The target is an RNA-binding S4 domain-containing protein from Alphaproteobacteria.

Target sequence: MRSRLDKWLWCARFYRTRVLAQAACERGAIRVNGSRTVKPHFLIGAGDVLTFAQGQTVRVVRVKALAERRGAAPDARTLYDDLSADPSPTEPRREPE

Starting nanobody, numbered sequentially along the chain: QVQLVESGGGVVQPGRSLRLSCAASGFTSDKSNDGWYRQAPGKQRELVASINSSGGRTNYADSVKGRFTISRDNSKNTMYLQMNSLKPEDTAVYYCAKIVLVAENDLEDYWGQGTQVTVSS

Predicted starting complex, target first:
């Protein structure tokens, strides 16, 4: 099962709005498994690794689940594993807006 | 000015080991996600292993877990990939890359030229 990259990023709360997620994709801000894409509709699924900047941080996340709707922050955190965090495995990094 | 230079590739028999090196120069940012990628003929490039700039977080493709180890030596600005128990399916051009935070919300990608690894009888 696959989802659009821009929708997934918005559902995972890496971007405040779908427009911002779409624009980030169009600028080539997101690498999927190391390859930059400029297509907001690029399809991703569980196991894919995304790399992108978030403020002053290089974020690396593995897609764990797909989302139908943008839920609350706890729901969003269930969609991925944070591969960039240095803290203990049970303390995910602070989320952006 | 910014350069990444890979070395250590070659032709080896299955079950043998190789160590790849990636020497970096000209970089001024201390925030990046660095890694090794590979591309086999007719396939898309894939992430093999990554390491953050502090060296505290590493990630591996499932196909290489337990066999490959990424590491870095910050005093030499060099990243390494130790490849043990090599299999024919590891045959590819291996690239080192640094994905560097150059401004708030802004990444730049830097790639080496690639080094061939061939595993065959």
């Amino acid at each position: 099962m696959r989802s659009r990259l821009d929708k997934w990023l918005w559902c995972a709360r890496f971007y405040r709005t779908r427009v911002l997620a779409q624009a980030a994709c169009e600028r080539g801000a997101i690498r999927v498994n190391g390859s930059r894409t400029v297509k907001p509709h690029f399809l991703i699924g569980a196991g894919d690794v995304l790399t992108f900047a978030q403020g002053q941080t290089v974020r690396v996340v593995r897609v764990k689940a797909l989302a139908e709707r943008r839920g609350a922050a706890p729901d969003a955190r269930t969609l991925y594993d944070d591969l960039s965090a240095d803290p203990s495995p049970t303390e995910p990094r602070r989320e952006p807006e | 000015q910014v350069q990444l230079v890979e070395s250590g590739g070659g032709v080896v028999q299955p079950g043998r080991s190789l160590r790849l090196s990636c020497a970096a120069s000209g970089f001024t940012s201390d925030k990046s996600n660095d890694g090794w990628y590979r591309q086999a003929p007719g396939k898309q490039r894939e992430l093999v292993a990554s390491i953050n700039s502090s060296g505290g977080r590493t990630n591996y493709a499932d196909s290489v877990k337990g066999r490959f180890t990424i590491s870095r030596d910050n005093s030499k600005n060099t990243m390494y990939l130790q490849m043990n128990s090599l299999k024919p399916e590891d045959t590819a051009v291996y690239y080192c890359a640094k994905i560097v935070l150059v401004a708030e919300n802004d990444l730049e990608d830097y790639w080496g030229q690639g080094t061939q690894v061939t595993v065959s009888s």

All structures and outcomes here are computed rather than measured, so real binding may differ.

What does G55T do in the binder's CDR2?

Result: The mutant is predicted to bind more tightly and becomes the template, the design on which further changes are made. Glycine has no consistent contact, whereas threonine rests against target A85, probably adding useful surface at this loop.

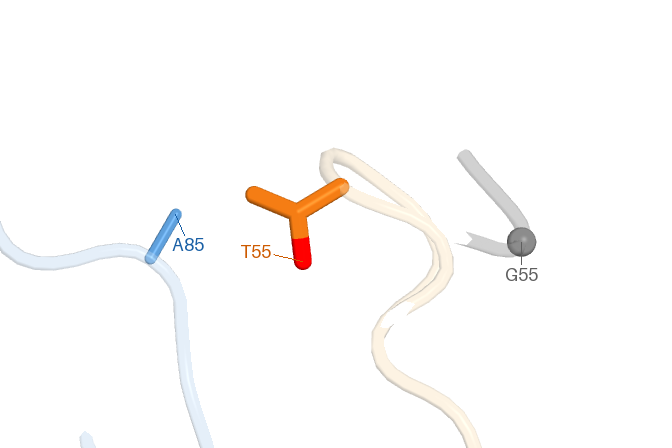
G55T beside target A85, with the old residue in gray, the new in orange and target residues in blue. These views use one predicted model apiece and draw its polar contacts as dashes; the discussion ignores those that don't recur across predictions.

What happens with D109Y in CDR3?

Result: This change is computed to be strongly unfavorable. Tyrosine lies against target R31, G34 and T51, but gives up the aspartate's salt bridge to R31. Binder L107 also loses its packing and backbone hydrogen bond with that arginine. The ring's contacts seem a poor trade for these interactions.

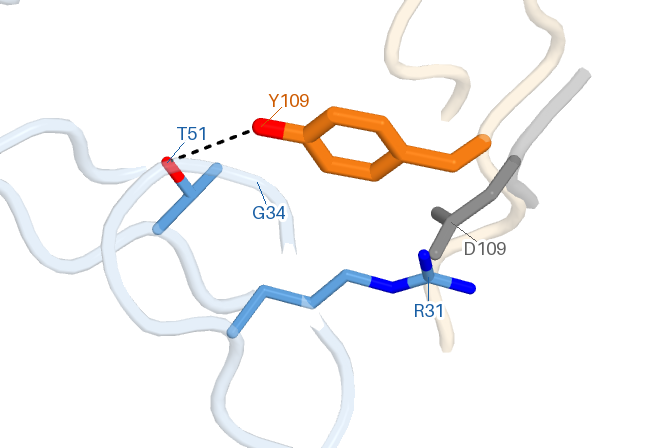
D109Y with target R31, G34 and T51.

How about S32G in CDR1 together with L101E in CDR3?

Result: The pair is predicted to bind far more weakly. In the template, S32 grazes target V58 and L101 leans on target Q56. The mutant cannot be placed reliably on the target, so there are no new contacts to interpret, and neither change can be singled out.

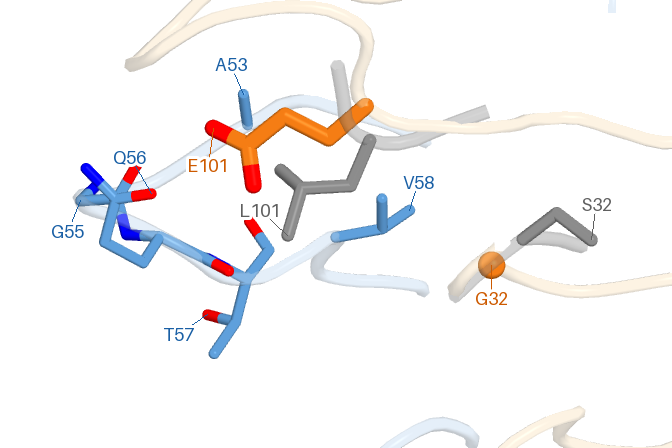
S32G and L101E with target G55, Q56, T57 and V58.

What comes of pairing T55S in CDR2 with E104P in CDR3?

Result: Predicted binding is tighter, and both changes enter the template. Serine keeps the contact with target A85 and adds a hydrogen bond to the backbone of target S84. Where glutamate sat against target G55, proline only skims G55 and Q56, though its ring may stiffen CDR3. This mutant alone cannot divide the credit.

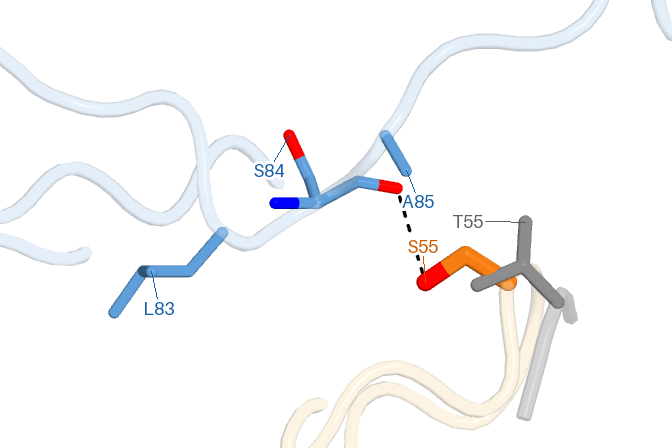
T55S with target L83, S84 and A85.

What if CDR3 takes two tyrosines, N105Y and D109Y?

Result: Together they are computed to be highly unfavorable. Binder N105 hydrogen-bonds to the backbone of target G55 through both its side chain and its own backbone, while tyrosine merely rests there. The salt bridge to target R31 disappears too. Since D109Y was already costly alone, the share due to N105Y is unclear.

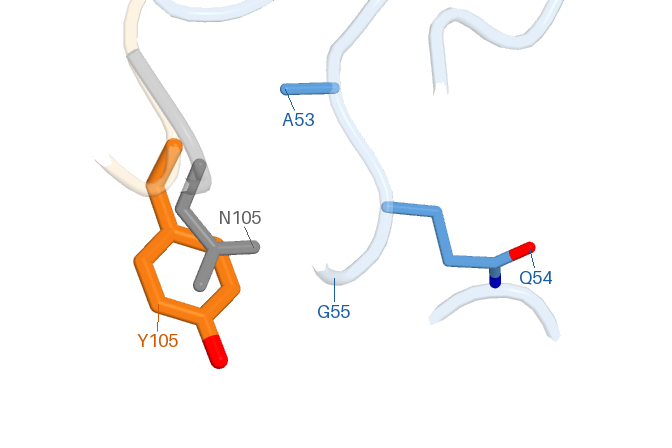
N105Y with target A53, Q54 and G55.

How does S32N fare in CDR1?

Result: It is predicted to bind much more weakly. Serine and asparagine both just brush target V58, so the local contact does not explain the drop. Elsewhere, binder K31 and N59 lose their hydrogen bonds to target Q56 and R62, respectively, suggesting that the larger side chain shifts how the binder sits.

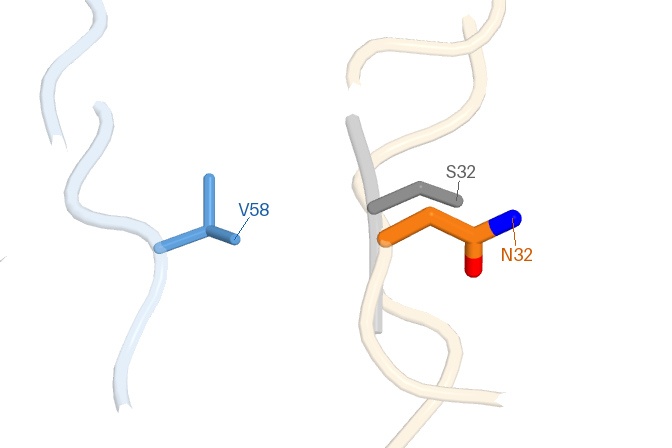
S32N beside target V58.

What is the effect of N59Y in CDR2?

Result: The change is computed to be about neutral, and the template keeps asparagine. N59 hydrogen-bonds to target R62 and touches target L83, while tyrosine spreads across target V49, R62 and L83 without that bond. Broader packing may offset the lost polar contact.

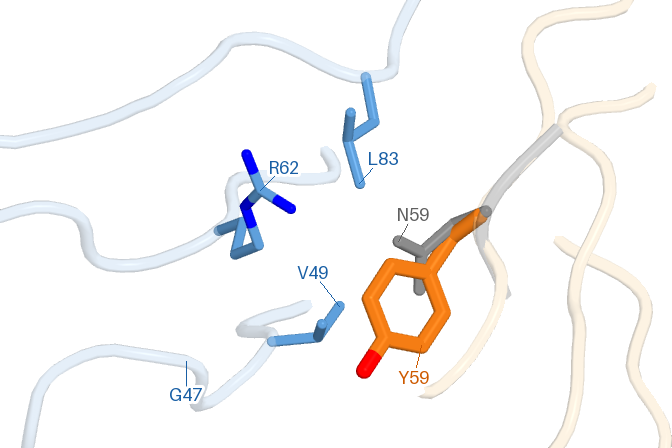
N59Y with target V49, R62 and L83.

What about N33H in CDR1 plus I99E in CDR3?

Result: Weaker binding is predicted. Histidine meets target V60 just as asparagine does. Isoleucine touches target R31 and T51, but glutamate keeps only T51. A charge at this packed position may be costly, although the two changes are not separated here.

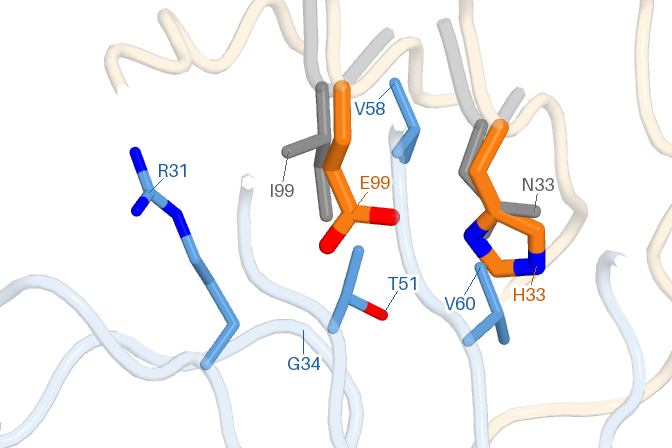
N33H and I99E with target R31, T51, V58 and V60.

What does I99D do on its own?

Result: It is computed to be very unfavorable. Aspartate stays against target T51 and even forms a salt bridge with target R31, while binder K31 loses its bond to target Q56. Both mutants with an acid here fall behind, which suggests that nonpolar packing is worth more at this position than another charge pair.

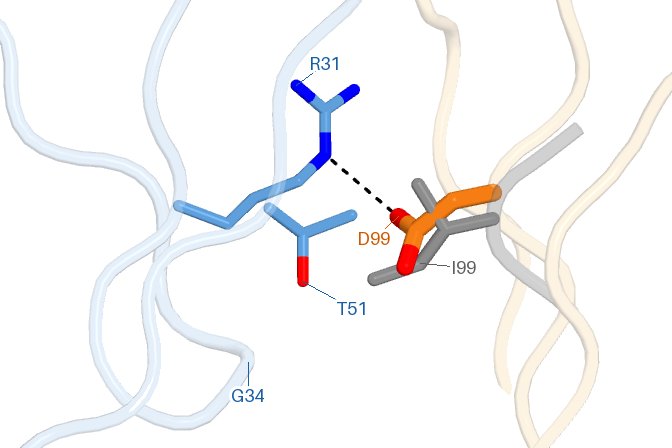
I99D with target R31, G34 and T51.

What happens when P104E restores the starting residue in CDR3?

Result: The mutant is predicted to bind more weakly. Glutamate makes fuller contact with target G55 and Q56 than proline does, so contact alone does not explain it. With binder S55 unchanged, this comparison shows that proline helps in its own right, perhaps by restraining the loop.

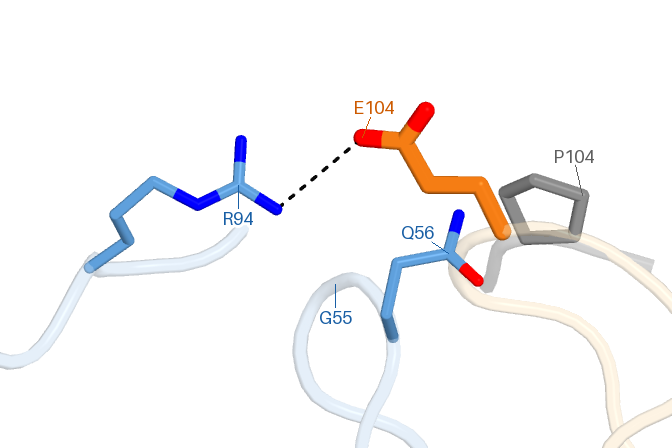
P104E with target G55 and Q56.

How does CDR1 respond to K31L?

Result: The change is computed to be unfavorable. Lysine donates a hydrogen bond to the backbone of target Q56. Leucine's side chain cannot, and its glancing contacts with target Q56 and V58 apparently offer too little in exchange.

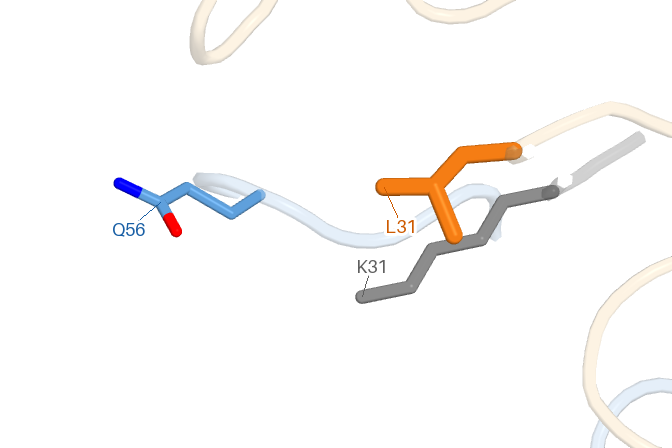
K31L beside target Q56.

What follows from L107Y in CDR3?

Result: Predicted binding is far weaker. Both side chains nestle against target R31, T51, F52 and A53, but the backbone hydrogen bond to R31 gives way to a bond with the backbone of T51. Binder K31, Y37 and R57 also lose contacts, as though making room for the ring disturbs the wider interface.

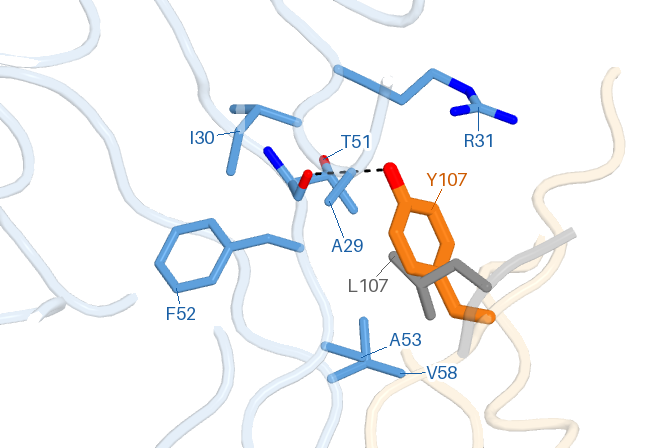
L107Y with target R31, T51, F52 and A53.

How do R57P in CDR2 and D109S in CDR3 fare together?

Result: The combination is computed to be unfavorable. Arginine hydrogen-bonds to the backbone of target D82 and lies along target L83, whereas proline only touches target A85. Serine replaces the salt bridge to target R31 with a hydrogen bond. Either loss could contribute.

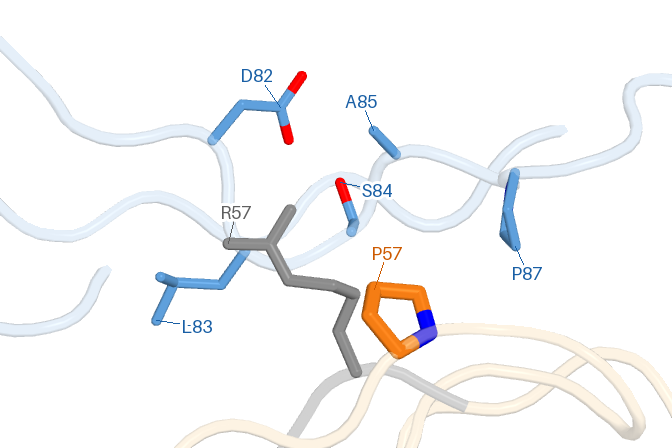
R57P with target D82, L83 and A85.

What about D109E, which lengthens this CDR3 acid by one carbon?

Result: This mutant is predicted to bind more weakly. Glutamate retains both the packing and the salt bridge with target R31, so charge is not the whole story. Contacts rearrange elsewhere, with binder N59 moving its hydrogen bond from target R62 to the backbone of target L83. The extra length may nudge the binder into a poorer fit.

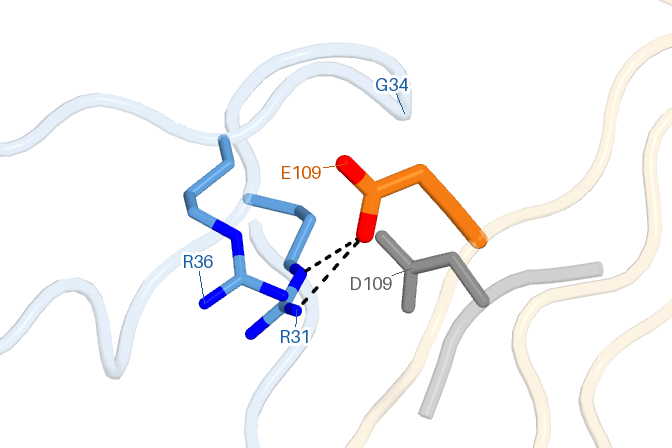
D109E with target R31, G34 and R36.

What does N52V do in CDR2?

Result: The mutant is predicted to bind far more tightly and becomes the template. Asparagine touches only target S84, while valine also reaches target V60 and L83. A compact nonpolar side chain plausibly suits that hydrophobic patch better than an amide, which must shed water to sit there. New hydrogen bonds also join binder N33 to target T51, and binder S55 to the backbone of target L83.

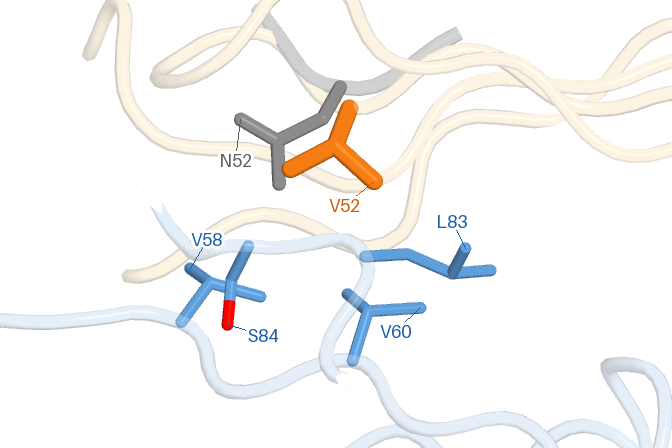
N52V with target V60, L83 and S84.

How does R57N in CDR2 compare?

Result: Predicted binding is essentially unchanged, so the template keeps arginine. Here arginine touches target L83 and P87 and hydrogen-bonds to the target backbone at A85 and D86. Asparagine still touches L83 and bonds to the backbone at L83 and A85, which seems to serve about as well.

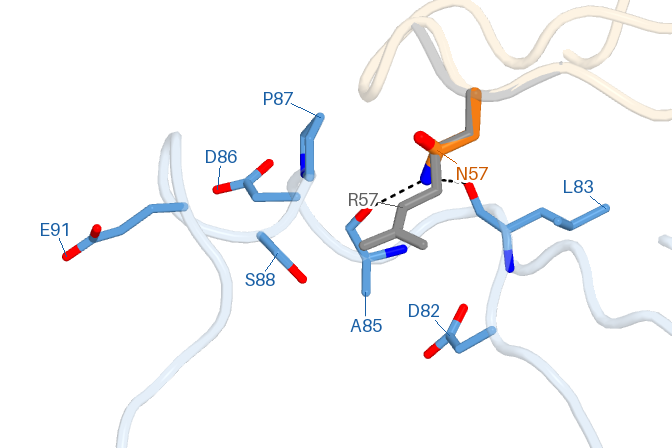
R57N with target L83, A85, D86 and P87.

The best design in this series carries N52V, G55S and E104P, and is predicted to bind far more tightly than the start.

Its sequence: QVQLVESGGGVVQPGRSLRLSCAASGFTSDKSNDGWYRQAPGKQRELVASIVSSSGRTNYADSVKGRFTISRDNSKNTMYLQMNSLKPEDTAVYYCAKIVLVAPNDLEDYWGQGTQVTVSS

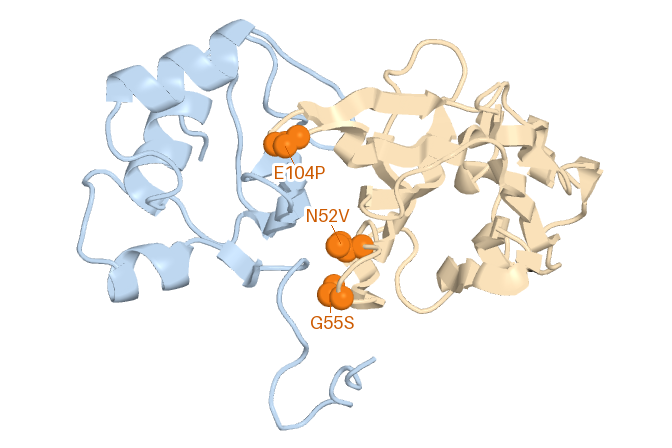
The final complex, with the target in pale blue, the binder in pale orange and the side chains that differ from the start as orange spheres.

What does this target want from a binder? Around target V60 and the loop from L83 to P87, the predictions favor a small hydrophobic side chain alongside hydrogen-bonding ones. Binder V52 supplies the packing, while S55 and R57 bond to the target's backbone. There is some latitude here, with asparagine tolerated at binder position 57 and tyrosine at 59.

Around target R31 and T51, the predictions are stricter, favoring aliphatic binder residues at I99 and L107 and a short acid at D109. At target G55 and Q56, the preferred design bonds to the backbone through binder N105 and K31, with binder L101 and P104 packed alongside.

On the binder, the predictions argue against an acid at 99, tyrosine at 107 or 109, a longer acid at 109, leucine at 31 and asparagine at 32. A new contact or salt bridge is no guarantee of tighter predicted binding, especially when existing hydrogen bonds are lost along the way.